# Exploring a nanobody interface with a Sel1 repeat protein

The target, a Sel1 repeat family protein from Pseudomonadota: MPTYALLFALLFPASVHAQDGQDESDLSYKAYVHSDKRIKCLYGYAADKTGDHAAAVAIFEDCIRRWNDVYSMIWLAQLYETGVGVPKDLAQATALMRRGAHTNDDAAYARLARYHYGVALAEGRGTPQDIAQAKTWLRQAAQEGMREAGDYLDRLESAAP

The starting nanobody: QGQLVESGGGLVQPGGSLRLSCADAGDDFFIYTLAWYRQAPGKERELVARIRIDGGTKYADFVKGRFTISRDNAKSTLYLQMNSLKPEDTAMYYCARRLPGGKKKSKRYWGQGTRVTVSA

Computed backbone of the complex, before any changes:
């Protein structure tokens, strides 16, 4: 019955008015910022994509502080690269990727951070260009199974005189 | 496309207990804030209890201490343990799910309800 979106809204619970009590403050992304449960880090991404950039940043920062959470480092770095929710800051973005690259747990996200840090070094984005160090990080990420790192490394080595 | 299905309602004497269940057929149960609401004849639907993905709970003033909300993410099921039931607890009981709100409140999605009757 998708033909009647207005009728659908009137026929489905979205049109039902419910009393939630007086205080709905615990239903916001901001209400998760200080949670001590790591599952909240998923909501950093969701907060950003639904327009609550301030809550997204605060959640990612707390996740990084509590758990050295590399997922949060990667997404916060993207916010710094684009200036969404924080002032644009490529140096801070690359510093987060460097921190993630040096993380020994969180293997899937650490590998992705190594790739991004390697690319930042190769391109001099937020850090002085350092091709030799870039190759080292890209080789590690490729050895860990990241095809994109290997492809980038091949292009980098092909361009060298 | 998860669907919420409540069960466990029925007829019970004052002072009795019931345990309501709400099964979610979707595979994304664990990302939602979940809640129980109730609606007595002629009244608006009202919050009974809710539970966040991090385990945080809230209870309406009228049910605190008598009811316990819990969730089992592995079974994709929400529960309401109802003890010391009173005739005024008679209502249709609905489970609901929602994501947190960003700039705008997210919408609630409802089950079909299970009836609880507490009769003297």
């Amino acid at each position: 019955m998708p033909t009647y979106a207005l009728l659908f809204a009137l026929l489905f619970p979205a049109s039902v008015h419910a009393q939630d009590g007086q205080d709905e403050s615990d239903l916001s992304y901001k209400a998760y910022v200080h949670s001590d449960k790591r599952i909240k880090c998923l909501y950093g991404y969701a907060a950003d994509k639904t327009g609550d950039h301030a809550a997204a940043v605060a959640i990612f920062e707390d996740c990084i502080r509590r758990w050295n959470d590399v997922y949060s480092m990667i997404w916060l770095a993207q916010l710094y690269e684009t200036g969404v929710g924080v002032p644009k800051d490529l140096a801070q973005a690359t510093a987060l990727m460097r921190r993630g690259a040096h993380t020994n747990d969180d293997a899937a996200y650490a590998r992705l951070a190594r790739y991004h840090y390697g690319v930042a070094l190769a391109e001099g984005r937020g850090t002085p260009q350092d091709i030799a160090q870039a190759k080292t990080w890209l080789r590690q990420a490729a050895q860990e199974g990241m095809r994109e790192a290997g492809d980038y490394l091949d292009r980098l080595e092909s361009a060298a005189p | 496309q998860g669907q919420l299905v409540e069960s466990g309602g029925g007829l019970v004497q004052p002072g009795g207990s019931l345990r309501l269940s709400c099964a979610d057929a979707g595979d994304d149960f664990f990302i939602y804030t979940l809640a129980w609401y109730r609606q007595a004849p002629g009244k608006e639907r009202e919050l009974v209890a809710r539970i966040r993905i991090d385990g945080g709970t809230k209870y309406a003033d009228f049910v605190k201490g008598r009811f316990t909300i819990s969730r089992d993410n592995a079974k994709s099921t929400l529960y309401l343990q109802m003890n010391s039931l009173k005739p005024e607890d008679t209502a249709m009981y609905y489970c609901a799910r929602r994501l947190p709100g960003g700039k705008k409140k997210s919408k609630r999605y409802w089950g079909q309800g299970t009836r609880v009757t507490v009769s003297a």

The site spans a loop-rich, acidic stretch of the target, Val16 to Ser28, and extends over helical residues including Tyr29, Tyr32, Ile39 and Tyr43. Below, residues belong to the nanobody unless marked as the target's, and numbering is sequential along each chain. All structures and outcomes come from computational prediction, not from laboratory measurement.

## Trial 1

Q: Leu99 in CDR3 grazes target Tyr43. What does p.Leu99Tyr do?

A: Predicted binding is much weaker, and the starting design remains the current lead. No reliable binding arrangement emerges, perhaps because the larger ring does not fit.

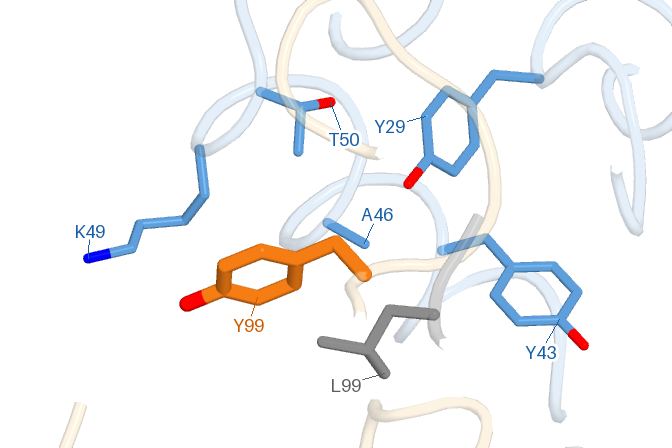
p.Leu99Tyr near target Tyr29, Tyr43 and Thr50, with the old side chain gray, the new one orange and target residues blue. Only one of the repeated predictions is pictured each time, with dashes for its possible hydrogen bonds; the text follows the consensus of the predictions, so the two can differ.

## Trial 2

Q: Lys58 in CDR2 hydrogen-bonds to the backbone of target Asp23. How does p.Lys58Asp fare?

A: It is a large predicted loss and is dropped. The nanobody cannot be placed with confidence; target Asp23 and Asp26 probably repel the new negative charge.

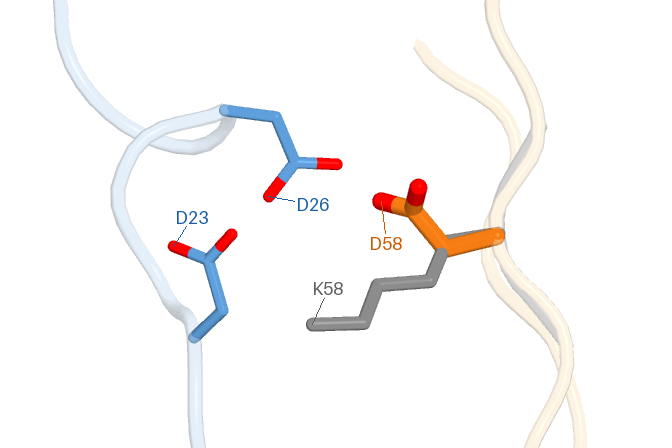
p.Lys58Asp laid onto the earlier pose, beside target Asp23 and Asp26.

## Trial 3

Q: Gly101 in CDR3 shares a backbone hydrogen bond with target Leu27. What follows from p.Gly101Ser?

A: The mutation is expected to enhance affinity greatly and joins the current lead. The backbone bond persists, and Phe30 now rests against target Ile39. Serine may steady the loop, being less flexible than glycine.

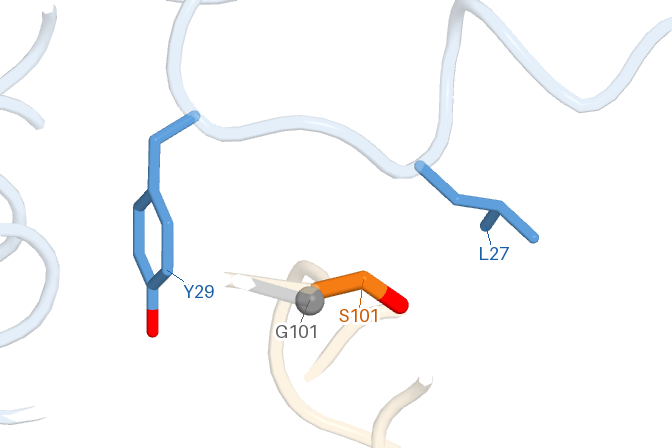
p.Gly101Ser with target Leu27 and Tyr29.

## Trial 4

Q: Phe30 in CDR1 lies against target Ile39. Does p.Phe30Leu matter?

A: It is predicted to be harmless but is not adopted. Leucine only brushes target Ile39, suggesting that close packing here contributes little.

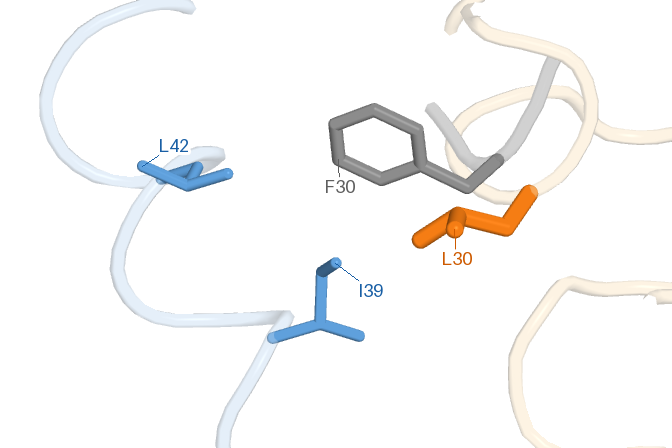
p.Phe30Leu with target Ile39 and Leu42.

## Trial 5

Q: The nanobody's Tyr32, in CDR1, makes marginal contact with target Tyr43. What about p.Tyr32Trp?

A: Predicted binding is about the same, so tyrosine stays. The larger ring still hardly reaches target Tyr43.

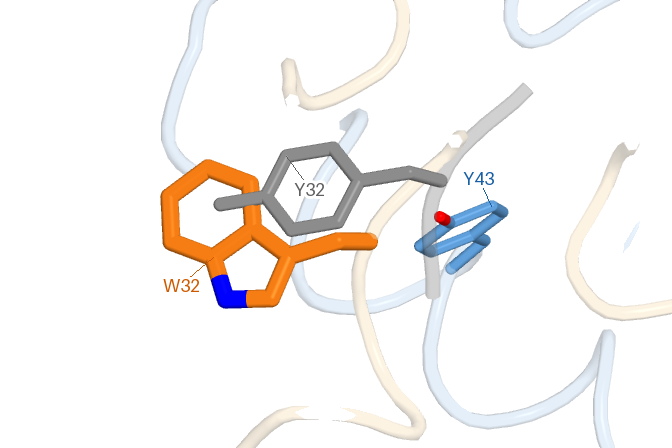
p.Tyr32Trp beside target Tyr43.

## Trial 6

Q: Pro100 in CDR3 nestles among target Ser28, Tyr29, Tyr32 and Tyr43, its backbone hydrogen-bonded to target Tyr29. How does p.Pro100Leu fare?

A: It is strongly disfavored by the calculation, and proline stays. Leucine keeps the backbone bond and meets all three tyrosines, but the nanobody shifts. Despite new contacts elsewhere, Ile31 and Thr33 lose their hydrogen bonds to target Tyr43 and Tyr32, respectively. Proline's compact, rigid ring probably helps set the alignment.

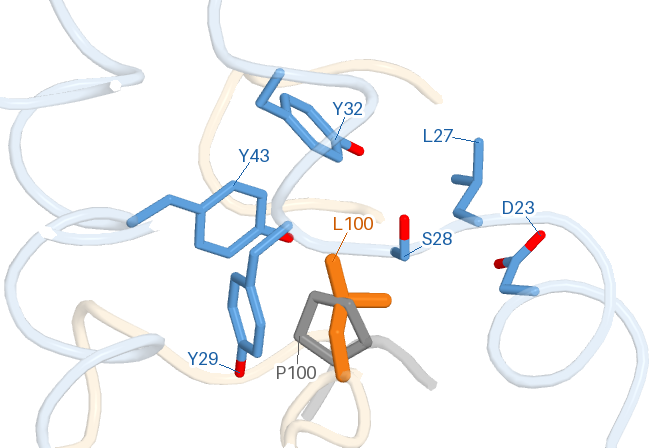
p.Pro100Leu among target Tyr29, Tyr32 and Tyr43, with the old binder laid onto the new pose.

## Trial 7

Q: In the current lead, Arg98 of CDR3 contacts target Leu27 and forms a salt bridge with target Asp20. What does p.Arg98Val do?

A: It is expected to reduce affinity and is set aside. Valine still meets target Leu27, but the bridge is gone, a likely cost. Arg108 gains a bridge to target Glu24, while several other contacts lapse.

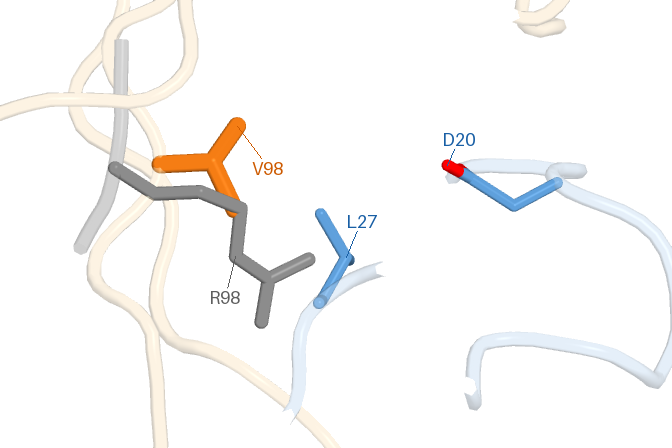
p.Arg98Val with target Asp20 and Leu27.

## Trial 8

Q: Arg52 in CDR2 lies against target Ala31 and Tyr32, hydrogen-bonding to the alanine's backbone. What comes of p.Arg52Asn?

A: Predicted binding is stronger, and this variant becomes the current lead. Asparagine keeps only the contact with target Tyr32. Elsewhere, Ile53 reaches target Lys40 and Lys104 gains a backbone bond to target Thr50, although losses include the salt bridge from Lys105 to target Glu24. The shorter side chain may let the loops settle better, but these mixed changes leave the cause unclear.

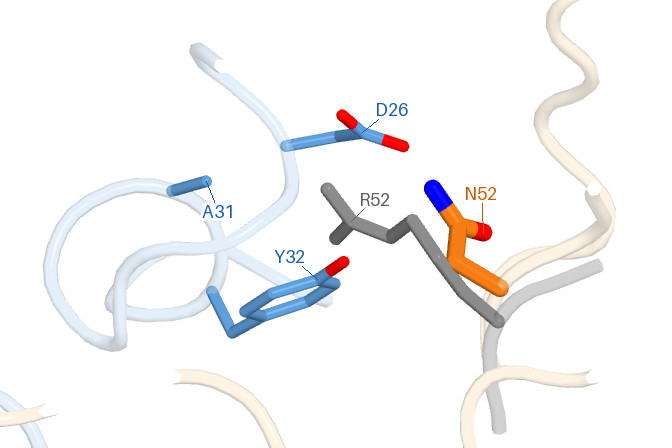
p.Arg52Asn with target Asp26, Ala31 and Tyr32.

## Trial 9

Q: Tyr32 in CDR1 still skims target Tyr43. Does p.Tyr32Arg make a difference?

A: Expected affinity is essentially unchanged, and the current lead stands. Arginine makes equally scant contact, so this side chain seems peripheral.

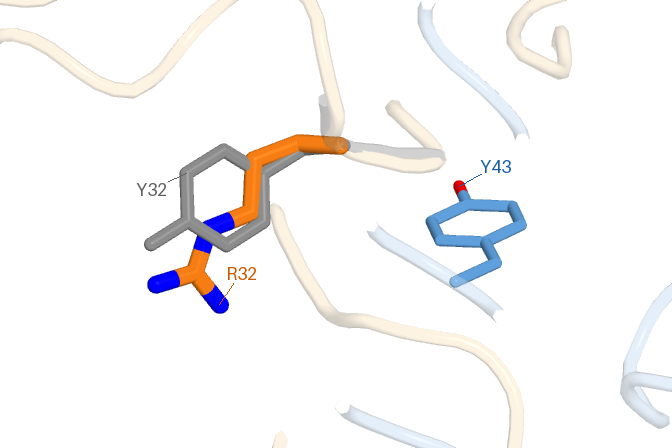
p.Tyr32Arg beside target Tyr43.

## Trial 10

Q: Ile53 in CDR2 sits among target Tyr32, Ile39, Lys40 and Tyr43. What happens with p.Ile53Trp?

A: It is predicted to be very harmful and is discarded. No dependable model of the complex results. Tryptophan is probably too bulky for this largely hydrophobic niche.

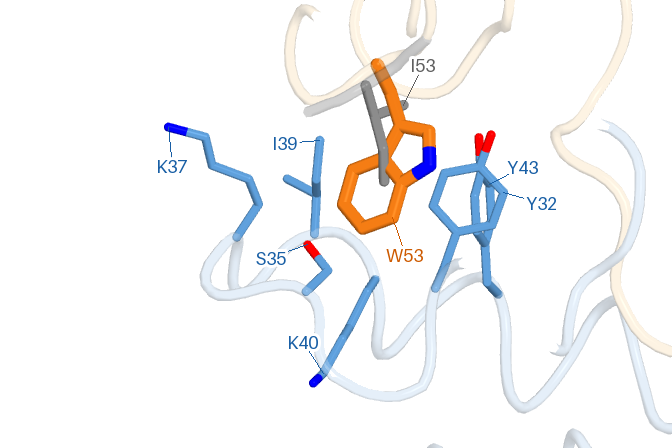
p.Ile53Trp laid onto the earlier pose, among target Tyr32, Ile39, Lys40 and Tyr43.

## Trial 11

Q: Ser101 in CDR3 bonds backbone to backbone with target Leu27. How does p.Ser101Asp compare?

A: It is a predicted loss, so serine stays. Aspartate leans on target Tyr29 but gives up that bond, and the backbone bonds from Pro100 to target Tyr29 and Lys103 to target Thr50 also disappear. A larger, charged residue may rearrange the loop unfavorably.

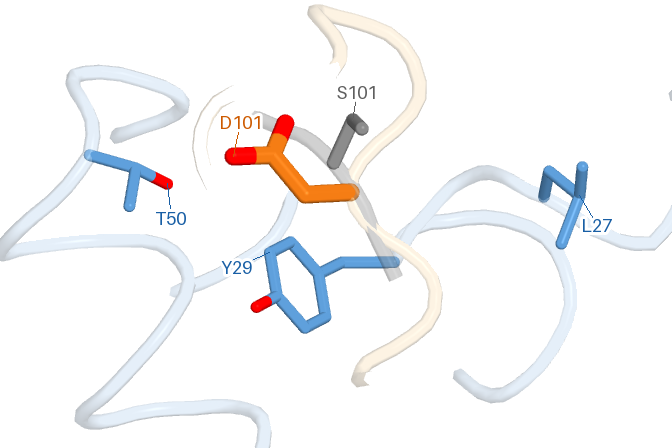
p.Ser101Asp with target Leu27, Tyr29 and Thr50.

## Trial 12

Q: Pro100 still contacts target Ser28, Tyr29, Tyr32 and Tyr43. What does p.Pro100Leu do with Asn52 present?

A: Predicted binding is weaker, and the mutation is not kept. Leucine reaches target Glu24 and Leu27 but leaves target Tyr32. The pose moves again, breaking hydrogen bonds from Ile31 to target Tyr43 and Tyr37 to target Asp20. The added contacts apparently cannot offset the displacement.

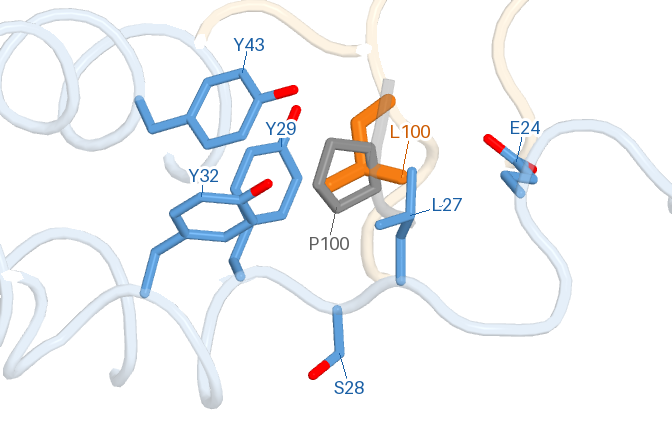
p.Pro100Leu with target Glu24, Leu27, Tyr29, Tyr32 and Tyr43.

## Trial 13

Q: What if p.Pro100Gln puts a polar side chain among those same target tyrosines?

A: It is expected to reduce affinity sharply, so proline remains. Glutamine hydrogen-bonds to target Ser25 and the backbone of target Leu27, but loses target Tyr32 and Tyr43. The nanobody shifts and forfeits the same Ile31 and Tyr37 bonds, again suggesting that proline's shape matters.

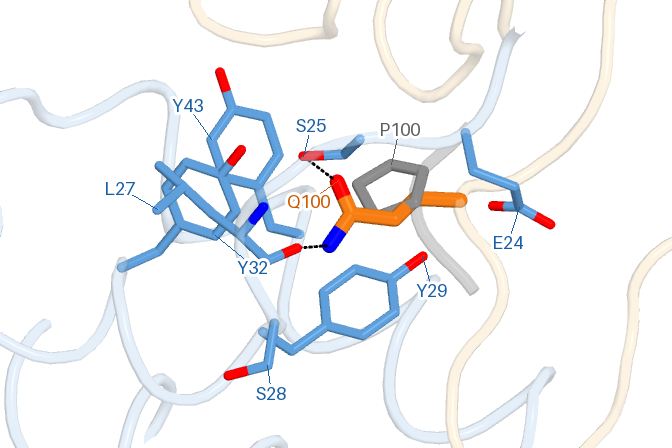
p.Pro100Gln with target Ser25, Leu27, Tyr29, Tyr32 and Tyr43.

## Trial 14

Q: Thr33 in CDR1 now lightly touches target Leu27, Tyr32 and Tyr43. What does p.Thr33Tyr bring?

A: The calculation strongly disfavors it, and threonine stays. Tyrosine contacts target Asp26 and Leu27, hydrogen-bonding to the former, while Arg45, Lys58 and Lys104 lose packing against target Val16, Asp26 and Thr50, respectively. The ring may act as a wedge.

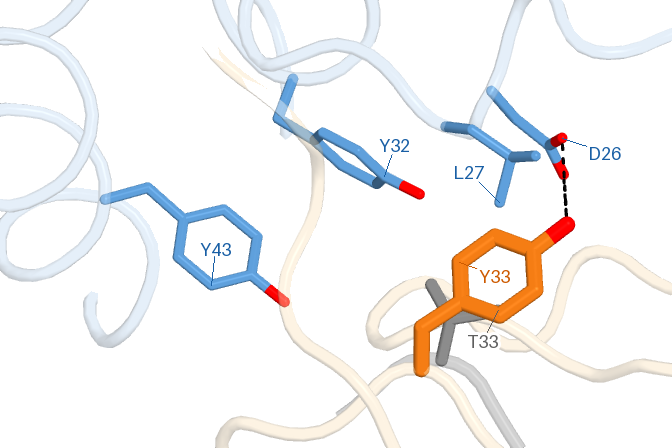
p.Thr33Tyr with target Asp26, Leu27, Tyr32 and Tyr43.

## Trial 15

Q: Asp54 in CDR2 hydrogen-bonds to target Ser35 and lies near the like-charged target Asp36. How does p.Asp54His fare?

A: It is a large predicted loss and is rejected. With no trustworthy pose, the cause is uncertain; added bulk or a broken hydrogen bond may outweigh any relief from repulsion.

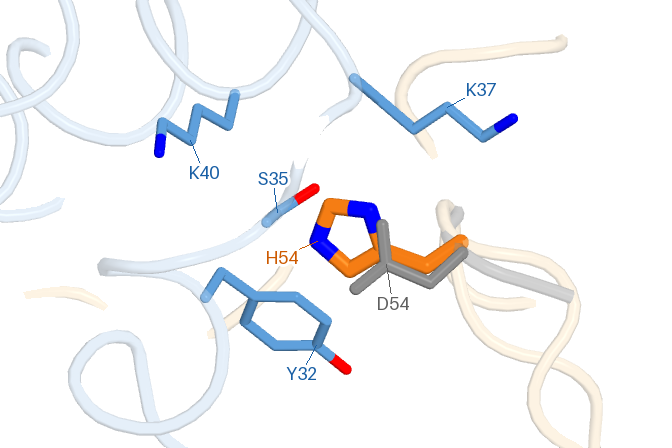
p.Asp54His laid onto the earlier pose, near target Ser35, Lys37 and Lys40.

## What this target wants

The best design carries p.Gly101Ser and p.Arg52Asn, and its predicted binding is much stronger than at the start: QGQLVESGGGLVQPGGSLRLSCADAGDDFFIYTLAWYRQAPGKERELVARINIDGGTKYADFVKGRFTISRDNAKSTLYLQMNSLKPEDTAMYYCARRLPSGKKKSKRYWGQGTRVTVSA

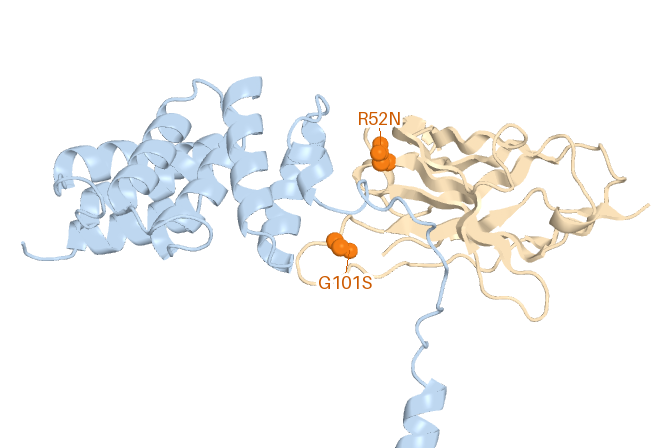
The final complex, with the target pale blue, the nanobody pale orange, and the side chains of Asn52 and Ser101 as orange spheres.

The predictions favor compact, nonpolar side chains against the target's tyrosines, namely Pro100 and Ile53. Facing the acidic stretch, they favor positive charge at Lys58 and Arg98. Arg50 and Arg108 form salt bridges there, and framework residues Tyr37, Glu44, Arg45, Leu47 and Trp110 hold target Val16 to Asp20, though none of these was varied.

Small polar residues fare best at Ser101, Asn52 and Asp54, while positions 30 and 32 tolerate the mutations tried. The predictions argue against large rings at 33, 53, 54 and 99, aspartate at 58 or 101, and replacing Pro100, even when the substitute makes new contacts.